The starting design was an 86-residue minibinder directed against a mannose-6-phosphate isomerase type II C-terminal domain-containing protein from Cytophagales.

Target sequence: MKSKAKTYTRNDVNVYKDSGSWGQFEQYCHKEPCTVKLINIKAGKELSLQYHENRSEFWKIISGDPILVIGDMIIEGQKDDEFFIPTLTEHQIITQGKPATILEIAYGVFEEADTERSIKESTSV

Starting binder sequence: MSLEEEIEELREAFEELMEVAEELGVTDEEFLERLRIIARDYRLFMRLAREGDESERTLRILLRAVKRSIRRLIRAMRESYRRERR

The two are predicted to dock like this:
Amino acid sequence: MKSKAKTYTRNDVNVYKDSGSWGQFEQYCHKEPCTVKLINIKAGKELSLQYHENRSEFWKIISGDPILVIGDMIIEGQKDDEFFIPTLTEHQIITQGKPATILEIAYGVFEEADTERSIKESTSV
Amino acid sequence: MSLEEEIEELREAFEELMEVAEELGVTDEEFLERLRIIARDYRLFMRLAREGDESERTLRILLRAVKRSIRRLIRAMRESYRRERR
């Protein structure tokens, strides 16, 4: 089965899914720049509260039960939870007794300088 | 400031949020949705603080996140309704 007519751009928020008699796939990037990371966070840590002007992000919790701050929401995360984080949306990951692993796919041109920290300091993990 | 003092400040901020929304007669669905989210987060925080599983550092981070959301919504509601009253 050939998928076409539907493209994901840096402004599209949804994972594209397609299926047929053979099974299905999920497409996270299509002909656009993206940066993929596995973020491994030790227990009892937090990343800085930050946002980006020119990139959006997709997060999937691979393991752990971190607490997430995304915009106005506080979320008790669970494995397989998925989130889309638009540009200009504050986000932060916090762990307690368990480490956590997050798959992050950042859409757009990635620049470390495109990271704004709303609260500066203890982000050195 | 102690965690207990910060929690009391959060409680006061949440009360102020509700008072402002009532005073301004907020009916805008977007604002009502944000109020619902903040109320959910406030209840979640209070449960986490009561159960004691999270560290004090984590509780302060979460408390401050809820307080930020409260302050932003108060400002947004006041700005929206001040323009309408002109």

The binder lay with its second and third helices across the target's strands and loops. From helix 2, I37, D41 and L44 packed along the target stretch from D72 to E76, with R34 and R47 forming salt bridges at either end. From helix 3, T58, I61, L62 and A65 covered a hydrophobic patch comprising target I67, V69, I74 and I94, while R57 and R72 paired with target E46 and E90. All structures and binding outcomes described here were computed, and none rests on an affinity measurement. Each candidate was made from the best design so far, termed the incumbent, and compared with it.

The first candidate, R68K, was checked in silico and looked like a large downgrade in binding. In helix 3, R68 had packed against target I119, whereas the lysine variant could not be placed reliably on the target. Since both residues are positive, the reach or flat guanidinium group of arginine may have mattered more than charge alone.

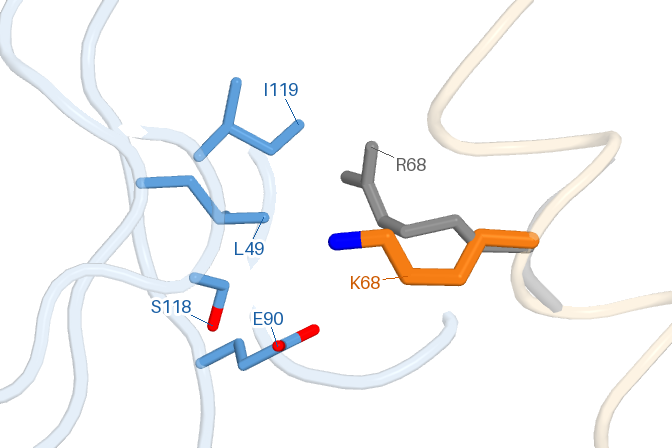
R68K laid onto the incumbent's pose near target L49, E90, S118 and I119, with the old side chain gray, the new one orange and target residues blue. In every panel, a dashed line is a polar contact in that particular model; the text follows the consensus of the predictions, so the two can differ.

Together, D41E and R72P pushed predicted binding sharply downward. Binder D41 had packed on target M73 and I74 and hydrogen-bonded to the I74 backbone, and R72 had bridged to E90. No dependable pose emerged. Glutamate lengthens a closely fitted side chain and proline tends to disrupt helices, so either could have been responsible.

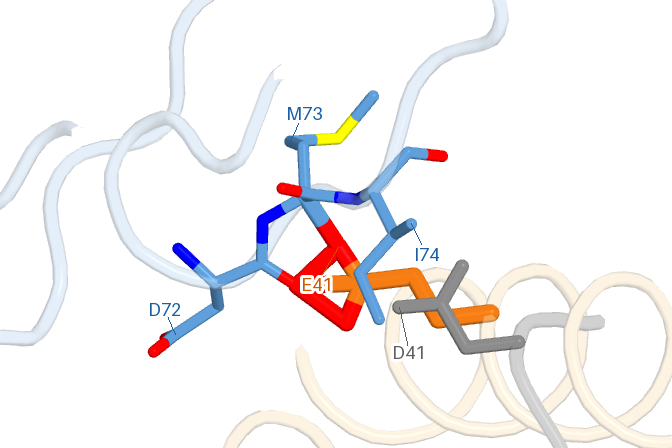
D41E beside target D72, M73 and I74.

The variant carrying I37L and D41K was compared with the incumbent, and its predicted binding was judged much worse. Both helix 2 positions had rested on target M73, with I37 also touching D72. The substitutions changed the branching of one side chain and reversed the charge of the other, but without a credible pose their effects could not be separated.

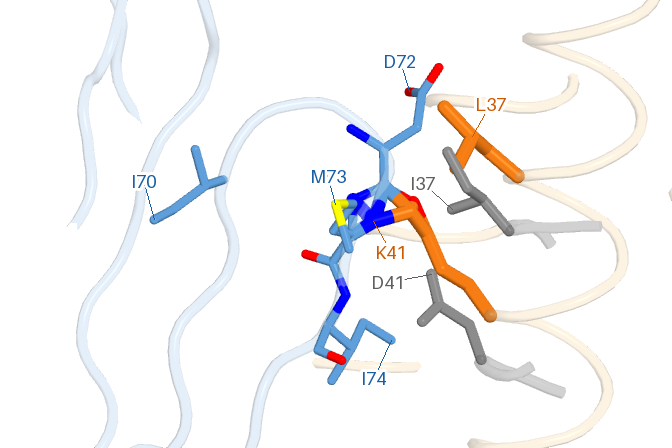
I37L and D41K beside target I70, D72, M73 and I74.

On computational assessment, E54D with R72Q appeared to be a major step down. The binder's loop residue E54 had packed on target I67 and Q96. Aspartate has a shorter reach, and neutral glutamine cannot reproduce the R72 salt bridge to target E90. The placement became uncertain, leaving both explanations open.

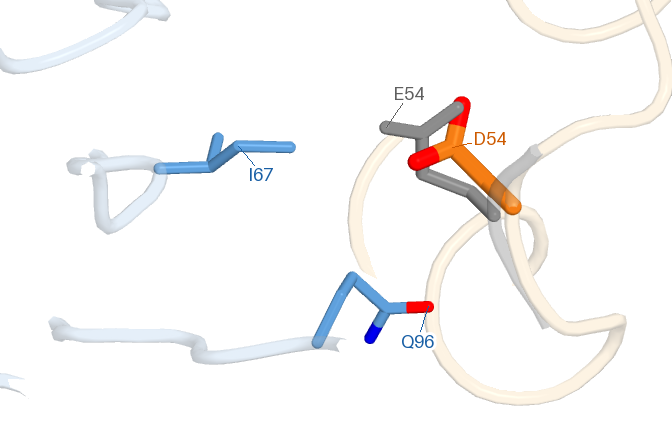
E54D laid onto the incumbent's pose near target I67 and Q96.

V66S drove modelled binding steeply downward. V66, in helix 3, had only grazed target I74, so its contacts hardly explained why the serine variant lacked a settled pose. The valine may have supported the binder's own hydrophobic packing.

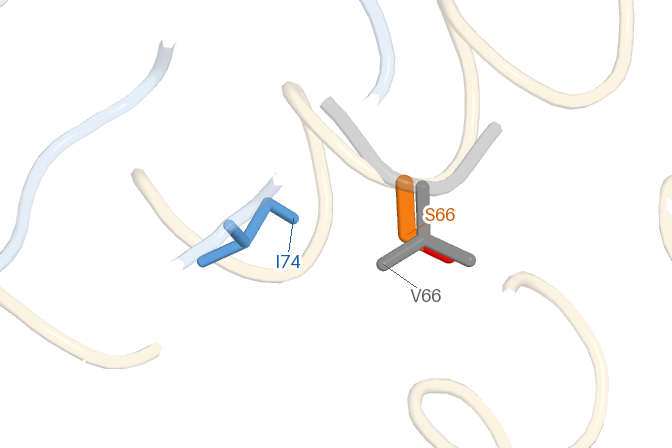
V66S near target I74.

Set against the incumbent, the A65I variant was predicted to bind about equally well. Isoleucine packed on target V69, as alanine had in this helix 3 position. Elsewhere, binder R68 gained a salt bridge to E90 while I61 lost its packing on I94. The added bulk thus seemed tolerated without net benefit, and alanine was retained.

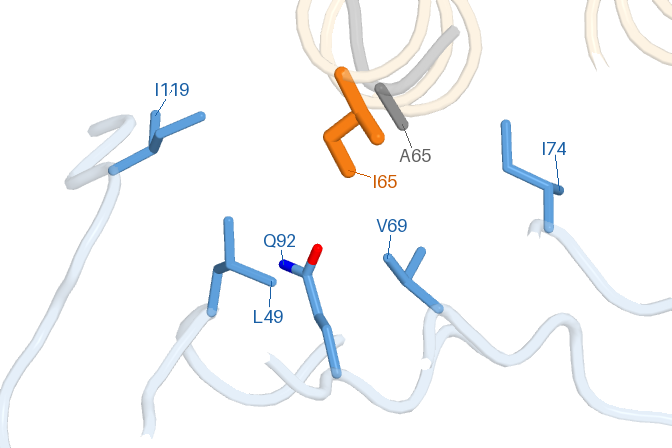
A65I among target L49, V69, I74, Q92 and I119.

Tested in silico, R72Y looked like a severe setback for binding. Tyrosine lacked the charge with which R72 had engaged target E90, and no convincing complex was obtained. This single substitution suggested that the arginine was important, consistent with the earlier candidates carrying proline or glutamine there.

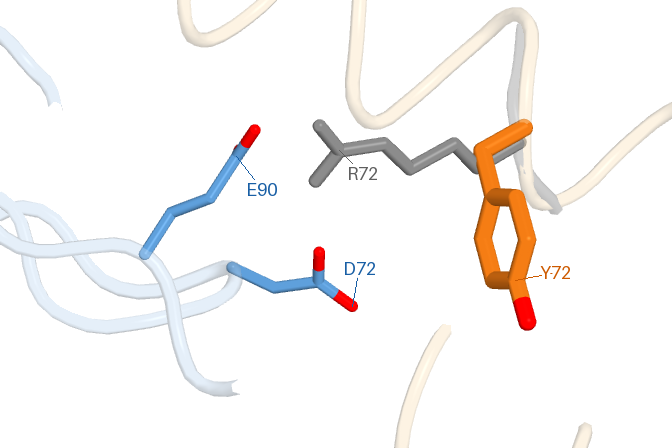
R72Y laid onto the incumbent's pose near target D72 and E90.

T58V moved predicted binding upward. In helix 3, threonine had packed on target I94 and Q96 and hydrogen-bonded to Q96; valine kept the packing and gave up the bond. Binder R57 additionally gained contact with G44 and a hydrogen bond to the T95 backbone, and R68 formed a salt bridge to E90. Exchanging a hydroxyl for a methyl group probably suited the hydrophobic surroundings and let the helix seat better. This candidate became the incumbent.

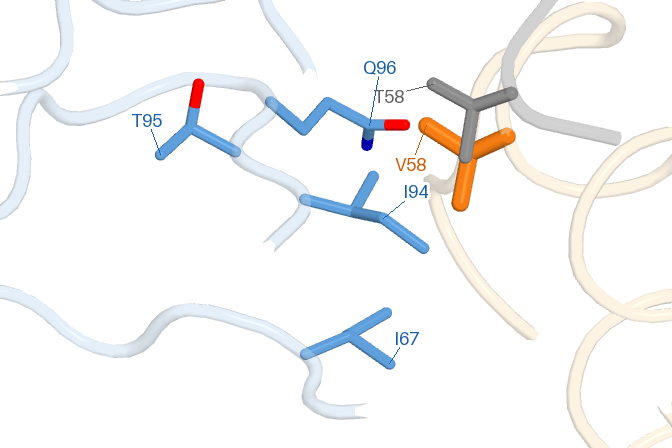
T58V beside target I67, I94, T95 and Q96.

The R57A variant was evaluated against the new incumbent, and its computed binding was far poorer. R57 had packed on target G44, bridged to E46 and hydrogen-bonded to the T95 backbone, whereas alanine made no lasting contact. Binder E54 no longer sat close to the like-charged target E76, but any relief apparently failed to offset the loss of this anchor.

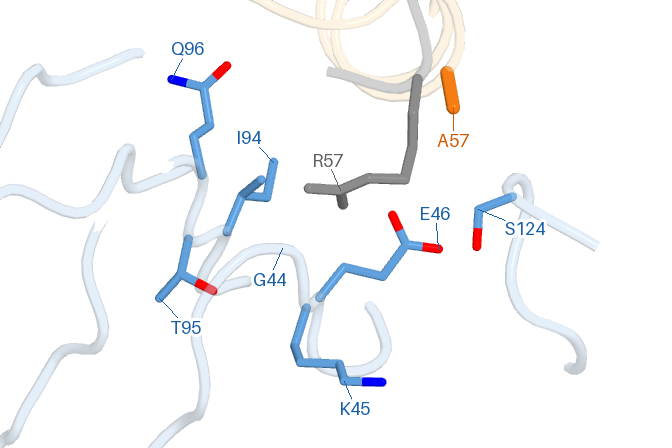
R57A near target G44, K45, E46, I94, T95 and Q96.

In the modelling, D41F with S55N amounted to a large downgrade. Phenylalanine still packed on target M73 and I74 but lost the backbone hydrogen bond, and asparagine lost the faint contact that loop residue S55 had made with Q96. Although binder F45 now reached I74 and E54 left the vicinity of E76, L44 lost its packing on I74 and R47 its salt bridge to E76. The ring may have displaced helix 2, though neither substitution was tested alone.

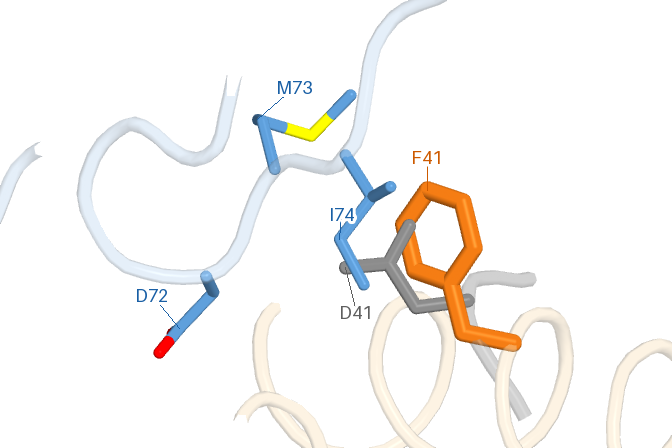
D41F beside target D72, M73 and I74.

Combining V58N and R68A sent expected binding far downward. V58 had packed on target I94 and Q96, while R68 in this incumbent lay on L49 and bridged to E90. The variant had no trustworthy pose, which could reflect a polar amide on the hydrophobic patch, the missing arginine, or both.

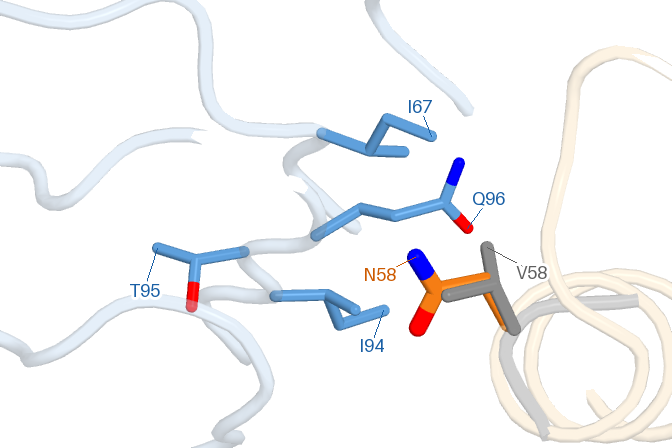
V58N laid onto the incumbent's pose near target I67, I94, T95 and Q96.

The R57K and R68F variant was likewise compared with the incumbent and predicted to bind much worse. Lysine kept the charge that had paired with target E46 but offered fewer hydrogen-bond donors, and phenylalanine could not form the salt bridge to E90. The binder's position was left unresolved, so neither change could be singled out.

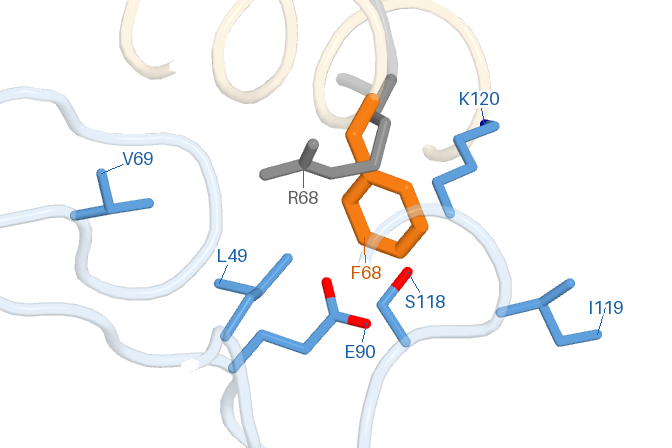
R68F among target L49, V69, E90, S118, I119 and K120.

Checked computationally, L48Y with E54A looked like an upgrade in binding. In helix 2, L48 had scarcely reached target E76, whereas tyrosine packed on I67 and E76 and hydrogen-bonded to the latter. Alanine removed the binder carboxylate that had lain near E76 and retained only a glancing contact with Q96. Binder V58 lost its packing on I94. New contacts and reduced repulsion could both have contributed, and the pair was carried forward as the incumbent.

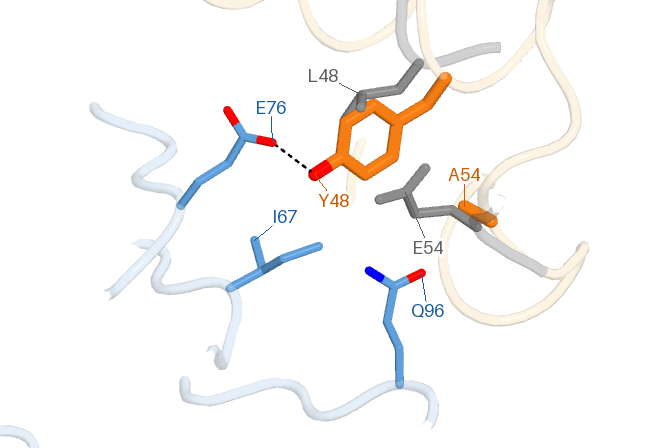
L48Y and E54A beside target I67, E76 and Q96.

D53S with R57Y pulled predicted binding strongly downward. At loop position 53, serine brushed target Q96 much as aspartate had. Tyrosine packed on and hydrogen-bonded to E46, but lacked the arginine's salt bridge, its bond to the T95 backbone and its packing on G44 and K45. Binder V58 regained I94. Given the R57A result, loss of the arginine was the likelier cause.

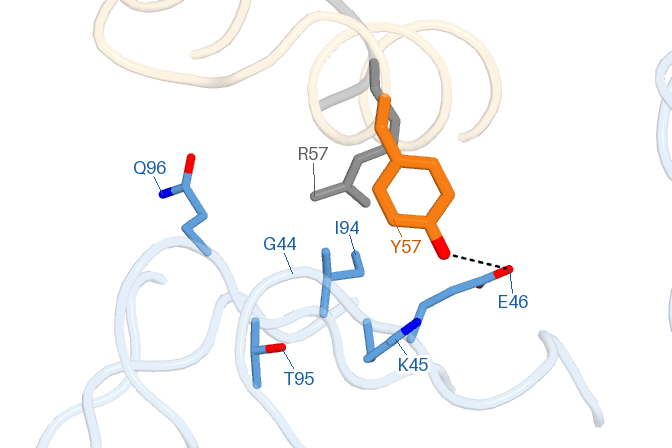
R57Y near target G44, K45, E46, I94, T95 and Q96.

When the I61L and R68Y variant was weighed against the incumbent, its modelled binding was judged far worse. Leucine preserved the packing of I61 on target E46 and I94. Tyrosine contacted E90 and S118, but replaced the E90 salt bridge with a hydrogen bond and no longer lay on L49. Binder V58 also lost Q96. The pattern again pointed to arginine at position 68, although a cost from I61L could not be excluded.

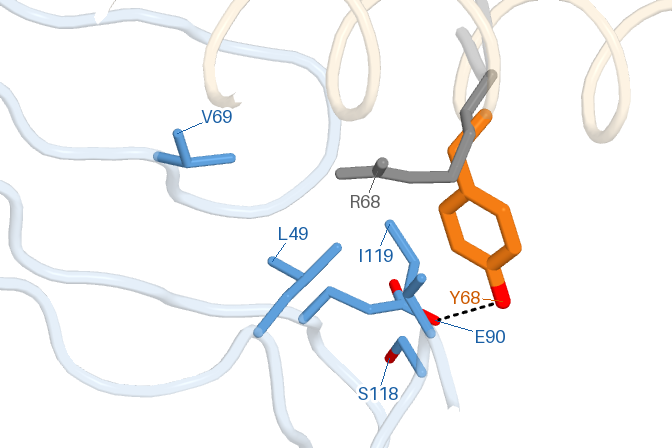
R68Y among target L49, V69, E90, S118 and I119.

In silico, D41L with S69R appeared to be a substantial downgrade. Binder D41 had hydrogen-bonded to the target I74 backbone, and S69, in helix 3, to target D72. Leucine cannot make such a side-chain bond, and arginine, though complementary to D72 in charge, may have been too large. No reliable pose was available to distinguish these possibilities.

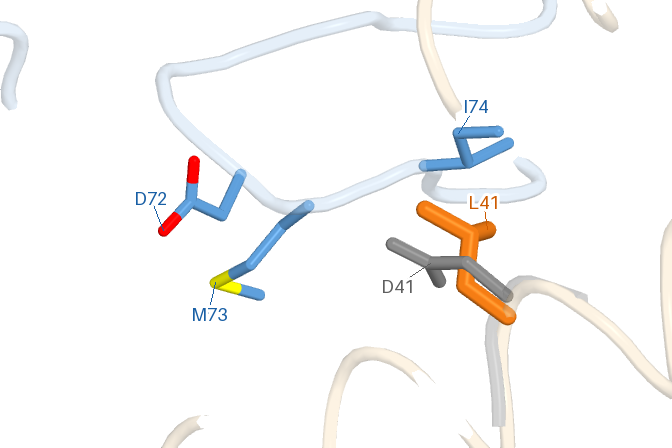
D41L laid onto the incumbent's pose near target D72, M73 and I74.

D41K alone pushed computed binding far downward. Lysine replaced the short acceptor that had fitted against target M73 and the I74 backbone with a long, positive donor, and the binder found no well-defined placement. This substitution might therefore have sufficed to explain the earlier result with I37L.

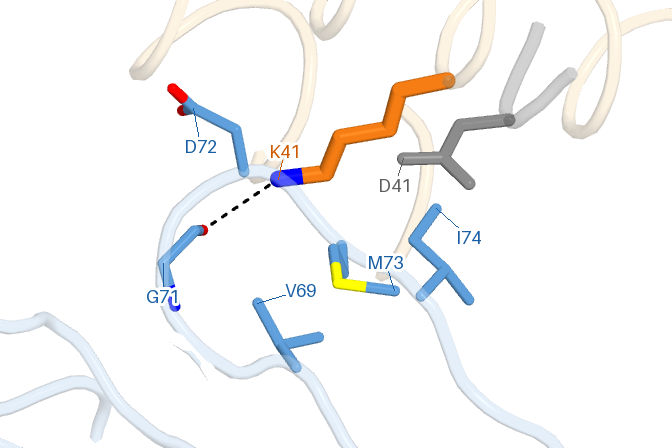
D41K near target V69, G71, D72, M73 and I74.

The best design overall carried L48Y, E54A and T58V. Its interface was modelled with confidence, and it was predicted to bind far better than the starting design.

Final binder sequence: MSLEEEIEELREAFEELMEVAEELGVTDEEFLERLRIIARDYRLFMRYAREGDASERVLRILLRAVKRSIRRLIRAMRESYRRERR

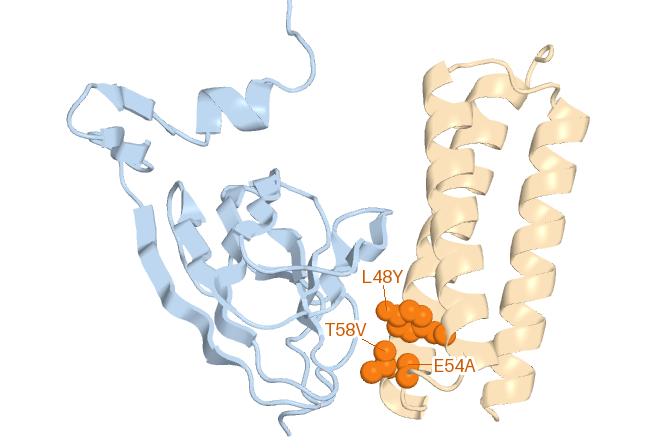
The final complex, with the target pale blue, the binder pale orange and side chains that differ from the start shown as orange spheres.

Taken together, the predictions favored a hydrophobic center bordered by specific polar contacts. Binder V58, I61, L62 and A65 covered the region around target I67, V69, I74 and I94, with valine preferred to threonine at position 58 and no benefit from isoleucine at 65. Arginines at 57, 68 and 72 engaged target E46 and E90, and every candidate replacing one fared much worse, even with lysine at 57 or 68. Along the target stretch from D72 to E76, the favored design kept the short D41 against the I74 backbone, S69 on D72, the packing of I37 and L44, and the salt bridges from R34 and R47. Near target E76, tyrosine at 48 and alanine at 54 were favored as a pair. The predictions argued against longer or nonpolar residues at 41, against serine in place of V66, and against trading the helix 3 arginines at this interface for aromatic rings.